# Mutating a nanobody against a Pseudomonas phage tail protein

The target is a phage tail protein from Pseudomonas, or possibly one domain of it: MANQARGQRDYLLSVAAIRIAPLQDAADLDEATTAEVALLKKWKQYRVAVNRVPDQPDYPLSITWPVEPS

The starting nanobody, numbered sequentially along its chain, is: QVQLQESGGGLVQAGGSLRLSCAASGQISSIASVGWFRQAPGKEREFVALITRSGGYRYYADSVQGRFTISRDNAETTVYLQMNSLKPEDTAVYYCAAFVATDSSRGDMKVYWGQGTQVTVSS

Structure prediction before any mutation:
């Protein structure tokens, strides 16, 4: 259960990295649209929540996985 | 630094099979996961499959589930994508990506990309 949870967390962090990189580039170049800035914030909040999954009270027996931004 | 080299792409008839390889070199012990992505002309790059270093857990896009299998060799230097029951819509440049944790307290990952290998599925 703990090994599966660590694998799932690494997978979700990998997904977040893919989604954040181009949005962060656009923001760094001062080229991000308002929508892209908002989406970047949502993905960063998601990444923080995924990274903190091991801090949940009943981890790893009961896990609430953050929902991907839409 | 991590370097990735894809190989195994080519032209194949619909219903056929191909096996892609992604050879990693450099600081490979730092890799947390390796994934395959693909990009068809005029489309965004999309997730295909990923395998975690810890536990070897495997993840697939819905569009390839049951047809593609990701695996790795015992030395963990090469990751494979076995592609069966290929369809014309699988035509794309396939890229491998290695994810390296850069600050585990923050969940940050750096992504290293290969140069890509072309897969063309004819009807």

All structures and outcomes here are computed rather than measured, with each effect inferred by comparing predicted interfaces.

## L50M and T52K

Can you tell whether binding gets worse or better with L50M and T52K? Far worse, the prediction says, so the starting design remains the current lead. In the binder's CDR2, Leu50 rests against target Tyr11 and Thr52 against target Gly7. The variant has no reliable pose. Glycine lets a partner come very close to a helix, so a long lysine may not fit, though the methionine could also be responsible.

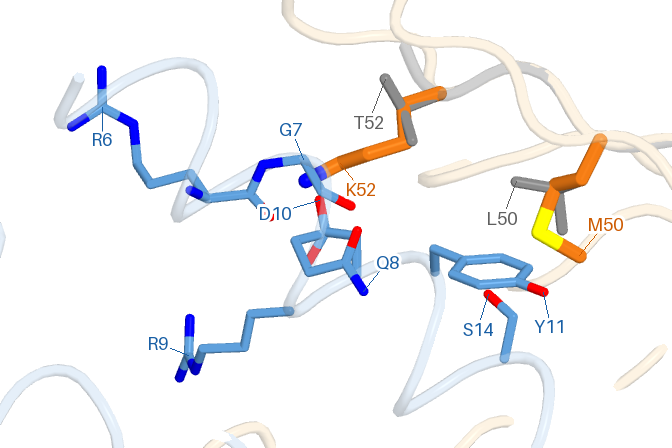
L50M and T52K near target Gly7 and Tyr11, with the variant laid onto the earlier pose, old side chains in gray, new ones in orange and target residues in blue. Dashes in these pictures mark polar contacts in a single prediction; some don't hold up in repeat predictions, and the text doesn't count them.

## S54N and Y59F

Tighter or looser binding after S54N and Y59F? Neither, really, as modelled, and the current lead stays. In CDR2, Ser54 only grazes target Arg6, and Asn54 finds no lasting contact. Binder Tyr59 hydrogen-bonds to target Gln8 and to the backbone of Gly7 and Gln8. Phe59 gives up those bonds but lies against Gly7, Gln8 and Tyr11, which suggests the hydroxyl is dispensable.

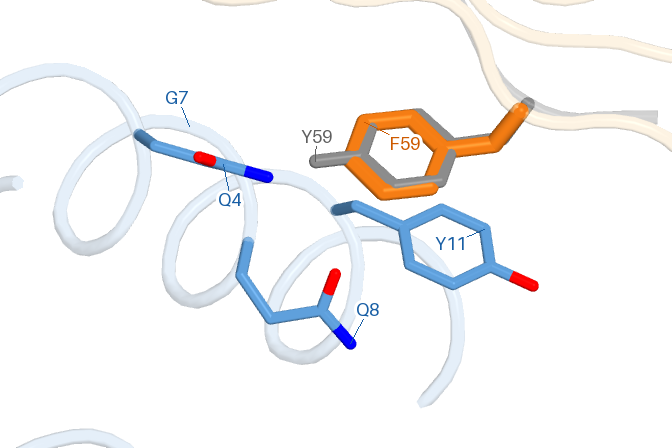
Y59F beside target Gln4, Gly7, Gln8 and Tyr11.

## T52H and S105T

How do T52H and S105T alter the way the binder recognises the target? Predicted recognition worsens sharply, and both are dropped. Binder Thr52 sits against target Gly7, while Ser105 in CDR3 hydrogen-bonds through its backbone to target Asn51. The variant cannot be placed with confidence. Threonine retains the backbone needed for that bond, so crowding by histidine is the likelier cause, although neither mutation is tested alone.

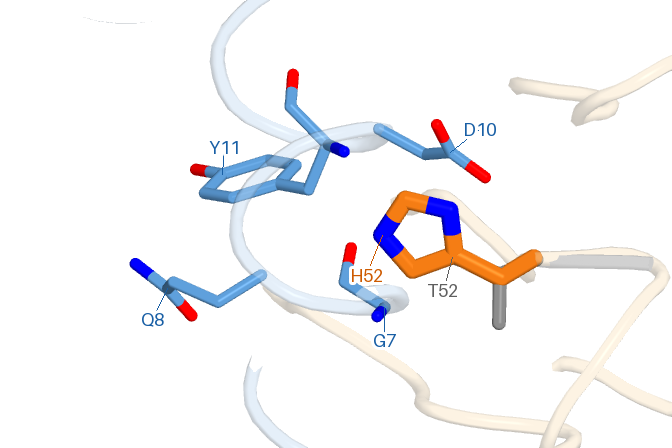
T52H near target Gly7, Gln8, Asp10 and Tyr11, with the variant laid onto the earlier pose.

## V111I

Does binding get worse or better with V111I? Better, most likely, and this design becomes the current lead. Val111 in CDR3 touches target Ile18. Isoleucine keeps that contact and also reaches target Ala17. It has valine's branched shape with an extra carbon, which plausibly covers more of this hydrophobic patch without disturbing the loop.

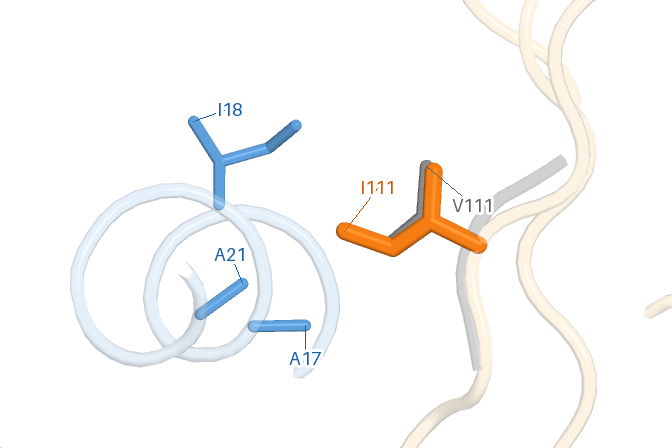
V111I beside target Ala17, Ile18 and Ala21.

## Y59W

Tighter or looser after Y59W? Looser, by prediction, so tyrosine stays. Binder Tyr59 hydrogen-bonds to target Gln8 and leans on both Gln8 and Tyr11. Trp59 loses Gln8, and instead packs against and hydrogen-bonds to Tyr11. Since phenylalanine is tolerated without hydrogen bonds, the larger ring system may simply fit this spot less well.

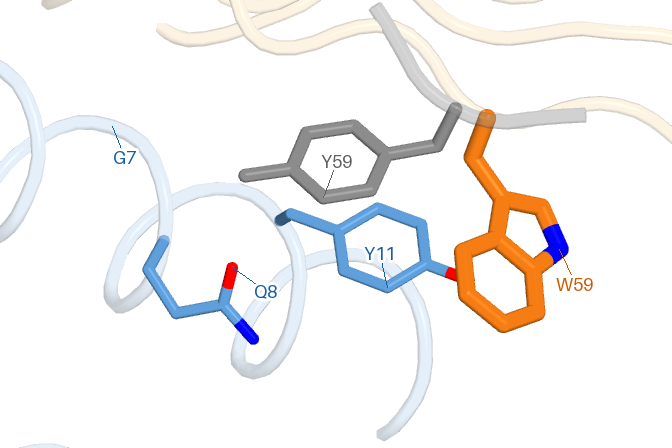
Y59W beside target Gly7, Gln8 and Tyr11.

## Y59D and S104N

What do Y59D and S104N do to recognition? It is essentially unchanged in the model, and neither is kept. Like tryptophan, binder Asp59 leaves target Gln8 and engages Tyr11, so losing Gln8 is not always costly. In CDR3, Asn104 preserves Ser104's backbone hydrogen bond to target Asn51.

Nearby, binder Thr52 gains contact with target Asp10 and Tyr11, and binder Ser54 with Arg6, while binder Tyr57 stops packing against Gln4. These changes may offset one another.

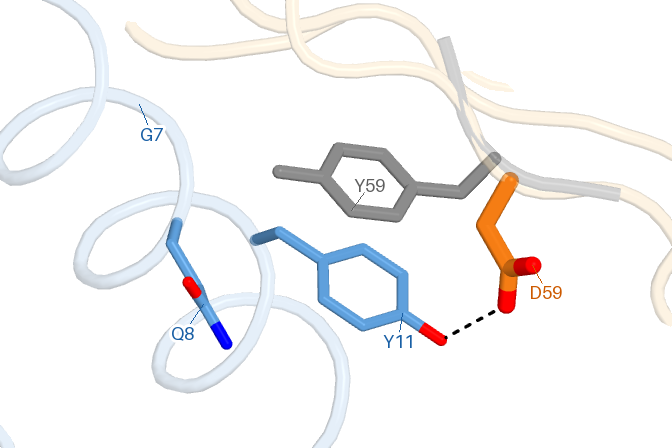
Y59D beside target Gly7, Gln8 and Tyr11.

## D108E and M109T

Would you expect worse or better binding with D108E and M109T? Much worse, according to the prediction, and the current lead stands. In CDR3, Asp108 forms a salt bridge with target Arg47, and Met109 covers target Leu13 and Ala17. Glu108 keeps the charge yet only brushes Arg47, and the shorter Thr109 reaches Ala17 alone. Side-chain length may matter at both positions, but their effects cannot be separated.

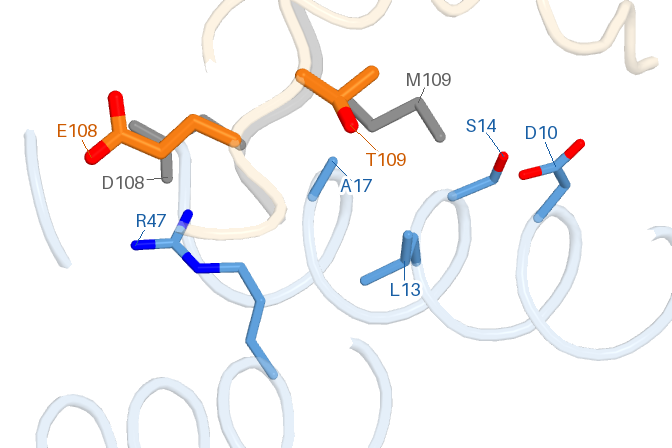
D108E and M109T beside target Asp10, Leu13, Ser14, Ala17 and Arg47.

## S33P

Is binding tighter or looser after S33P? It is predicted to be far looser, so serine stays. Ser33 in CDR1 hydrogen-bonds to target Ser14. Proline has no hydroxyl and constrains the backbone. The binder adopts a different pose, with Pro33 against target Ala21 and Pro22. Either the missing bond or a reshaped loop could explain the move.

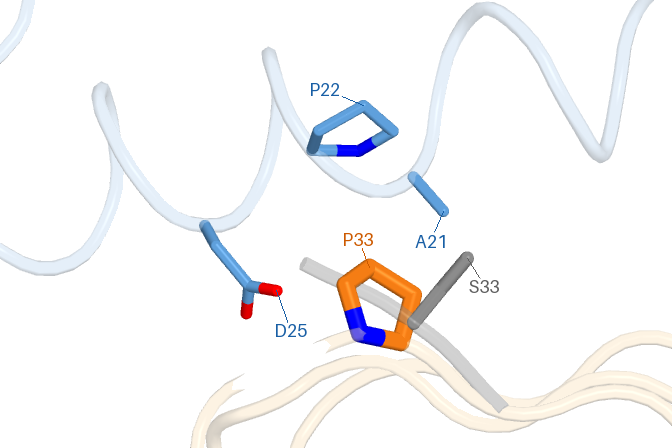
S33P near target Ala21, Pro22 and Asp25, with the old binder laid onto the new pose.

## G107P and I111T

How does recognition respond to G107P and I111T? The computed result is much poorer, and both are discarded. Gly107 in CDR3 lightly touches target Leu13, Arg47 and Asn51, while binder Ile111 covers Ala17 and Ile18. No dependable pose emerges for the variant. Proline may forbid a turn that glycine allows, and threonine brings a polar group to a hydrophobic patch; either could do the damage.

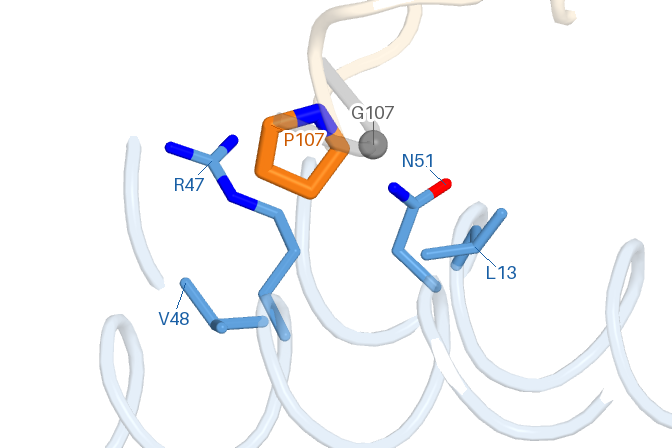
G107P near target Leu13, Arg47, Val48 and Asn51.

## Y57F

Can you tell whether Y57F makes binding worse or better? Most likely neither, so the current lead is retained. Tyr57 in CDR2 lies across target Asn3, Gln4 and Gly7, and hydrogen-bonds to the Gln4 backbone. Phe57 keeps the packing and loses the bond. That bond apparently adds little, perhaps because water can satisfy the same groups.

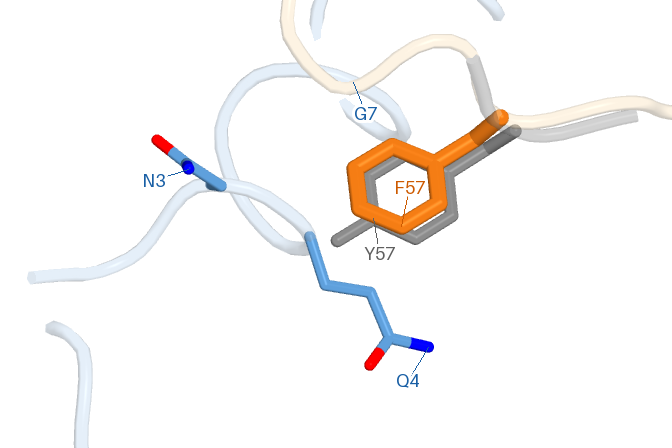
Y57F beside target Asn3, Gln4 and Gly7.

## T52R and Y57H

Tighter or looser with T52R and Y57H? Much looser, in the prediction, and neither is carried forward. Binder Thr52 and Tyr57 both meet target Gly7, with Tyr57 also spanning Asn3 and Gln4. The variant's placement is too uncertain to assign contacts. Lysine, histidine and arginine at binder position 52 all accompany this result. Each comes with another mutation, but the pattern suggests little room beside Gly7.

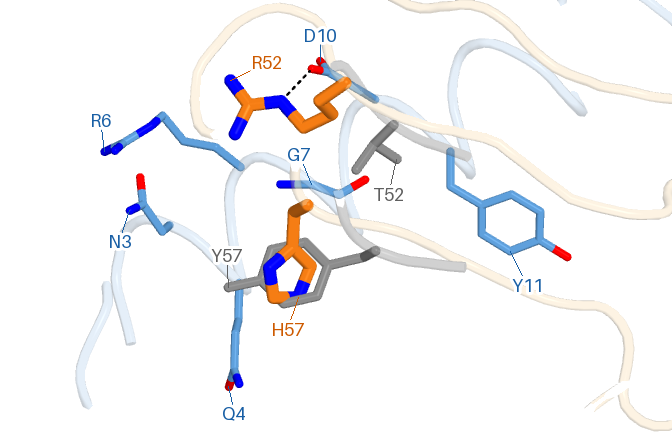
T52R and Y57H near target Asn3, Gln4, Arg6, Gly7, Asp10 and Tyr11.

## S54M and R106Q

How do S54M and R106Q affect recognition? Hardly at all, as computed, so the current lead holds. Binder Ser54 skims target Asn3, Arg6, Gly7 and Asp10, whereas Met54 settles against Arg6. In CDR3, Arg106 and its replacement Gln106 both make only glancing contact around target Arg47 and Asn51. Binder Ser104 loses its backbone bond to Asn51, which may cancel any benefit from the new packing.

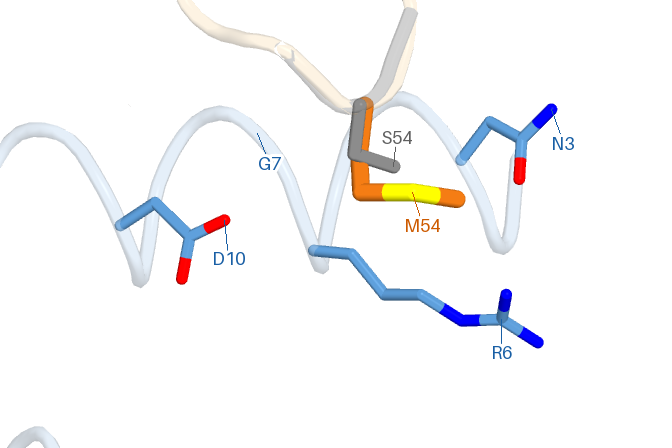
S54M beside target Asn3, Arg6, Gly7 and Asp10.

## S104N

Does binding get worse or better with S104N alone? Far worse, the model predicts, and it is set aside. Binder Ser104 bonds through its backbone to target Asn51. The variant docks differently, with Asn104 against target Pro22, Leu23 and Glu36 and hydrogen-bonded to the Pro22 backbone. The same mutation keeps the Asn51 bond when paired with Y59D, and the contacts do not explain the difference.

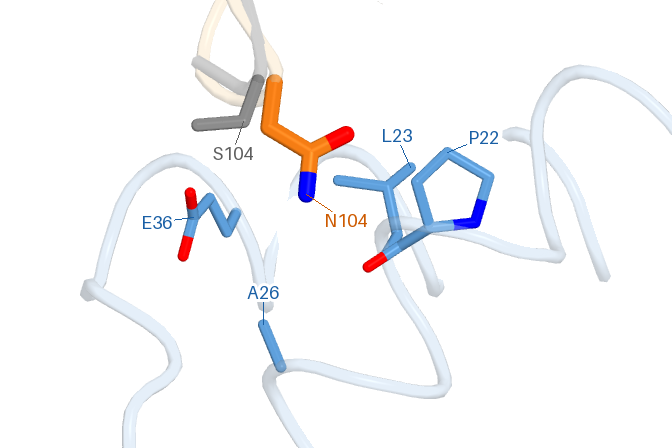
S104N near target Pro22, Leu23, Ala26 and Glu36, with the old binder laid onto the new pose.

## S104Q and I111H

Tighter or looser binding after S104Q and I111H? Looser is the prediction, leaving the current lead in place. The pose again changes. Binder residue 104 leaves target Asn51 to rest against Pro22 and Glu36, hydrogen-bonding to the latter. Binder His111 has no consistent contact, where isoleucine covers target Ala17 and Ile18. A polar ring may suit that patch poorly, though either mutation could drive the move.

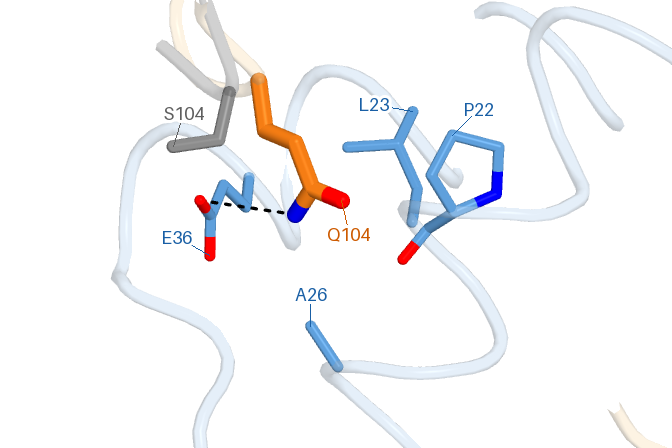
S104Q near target Pro22, Leu23, Ala26 and Glu36, with the old binder laid onto the new pose.

## A32I and R106T

How do A32I and R106T alter recognition? Predicted recognition improves, and both join V111I in the current lead. Ala32 in CDR1 scarcely reaches target Asp10, while the larger Ile32 packs against it. Binder Thr106, like arginine before it, stays at the fringe near target Arg47 and Asn51, and binder Asp108 now packs against Arg47 as well as forming its salt bridge.

Filling space beside Asp10 may help, as may removing a positive charge near Arg47. However, R106Q also removes that charge and brings no gain alongside S54M.

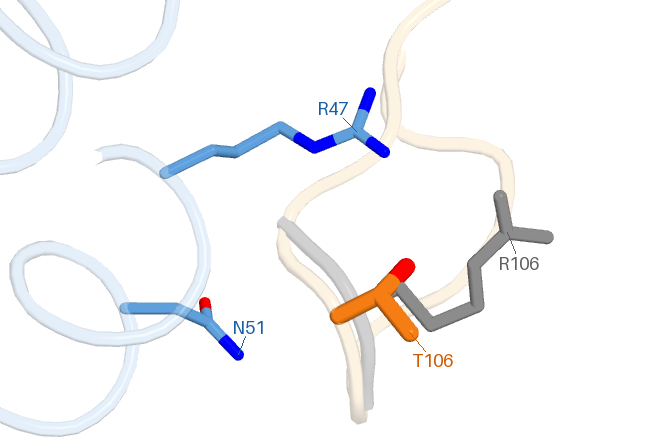
R106T near target Arg47 and Asn51.

## Y57N and S104E

Can you tell whether binding gets worse or better with Y57N and S104E? Better, most likely, and both enter the current lead. Binder Asn57 keeps tyrosine's hydrogen bond to the target Gln4 backbone and its contact with Gly7, but no longer packs against Asn3 or Gln4. Binder Glu104 retains the backbone bond to target Asn51.

Binder Thr52 gains target Tyr11 and binder Ser54 gains Arg6, while framework Phe47 loses Tyr11 and binder Tyr59 loses its bond to the Gln8 backbone. A smaller residue 57 may let CDR2 settle differently, but the contacts do not single out either mutation.

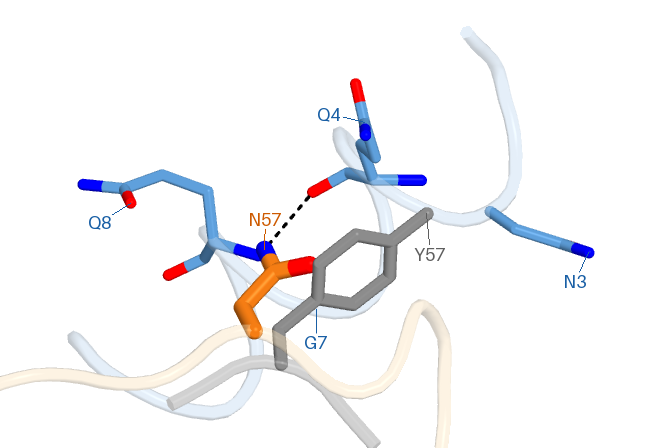
Y57N beside target Asn3, Gln4, Gly7 and Gln8.

## D108L and I111D

Tighter or looser after D108L and I111D? Far looser, as modelled, so neither is kept. Binder Leu108 cannot replace aspartate's salt bridge to target Arg47, and Asp111 brings a charge where isoleucine covers target Ala17 and Ile18. Neither new residue holds a stable contact. The pose shifts, and Phe99 in CDR3 loses target Ala17. Both substitutions seem to oppose the local chemistry.

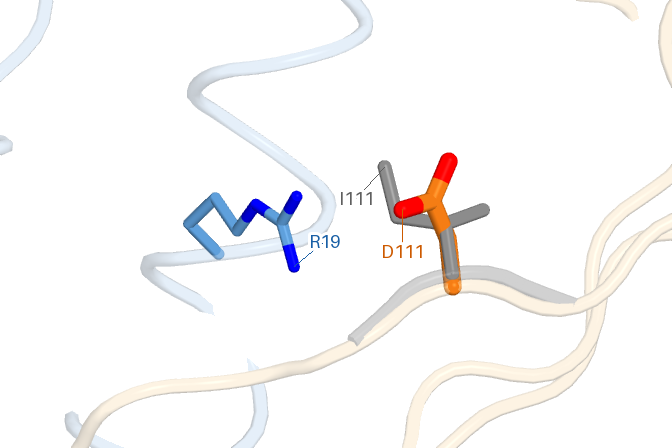
I111D near target Arg19, with the old binder laid onto the new pose.

## E104Q and S105Q

What happens to recognition with E104Q and S105Q? It is predicted to stay about the same, and the current lead is unchanged. Both binder positions still hydrogen-bond to target Asn51 through their backbones, which probably explains why their side chains can change here. The charge on Glu104 appears unnecessary.

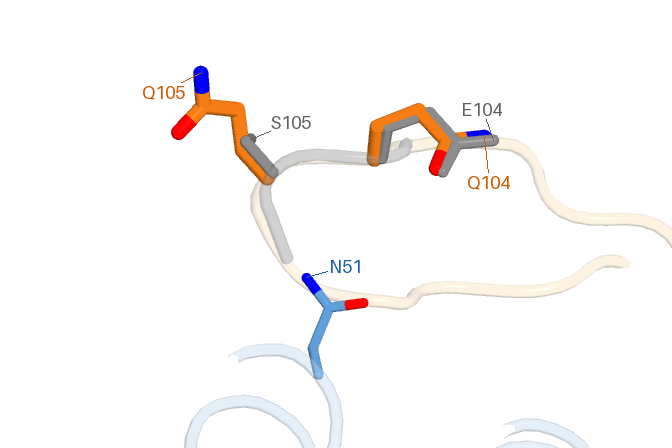
E104Q and S105Q beside target Asn51.

## The resulting design

The best design overall carries A32I, Y57N, S104E, R106T and V111I. Its modelled interface is confident, and it is predicted to bind far better than the starting nanobody.

Its sequence is: QVQLQESGGGLVQAGGSLRLSCAASGQISSIISVGWFRQAPGKEREFVALITRSGGNRYYADSVQGRFTISRDNAETTVYLQMNSLKPEDTAVYYCAAFVATDESTGDMKIYWGQGTQVTVSS

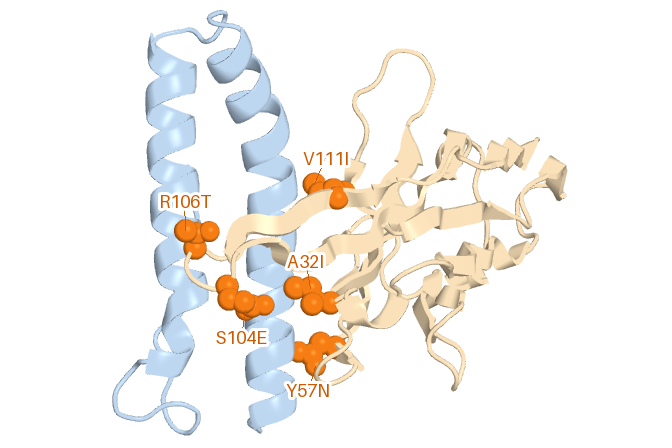
The whole final complex, with the target in pale blue, the binder in pale orange and side chains that differ from the start as orange spheres.

## What this target wants from a binder

The predictions favor hydrophobic cover over the target's helical patch at Leu13, Ala17 and Ile18. Binder Phe37, Phe99, Met109, Ile111 and Trp113 supply it, and isoleucine at 111 is the only gain traced to a single mutation. Designs with polar or charged residues there all fare worse, though each carries another change.

They also favor keeping binder Ser33 opposite target Ser14 and binder Asp108 opposite Arg47. Around target Gly7 and Tyr11, the preferred binder has Leu50, a small Thr52 and Tyr59, with Asn57 bonding to the Gln4 backbone and Ile32 meeting Asp10. Binder positions 54, 57 and 59 accept some variety. Positions 104 and 105 hold target Asn51 through their backbones and can take several polar side chains, although changes at 104 sometimes accompany a different pose.

The predictions argue against proline at binder position 33 and tryptophan at 59. Less directly, they discourage bulky residues at 52, proline at 107, replacing Asp108 and shortening Met109.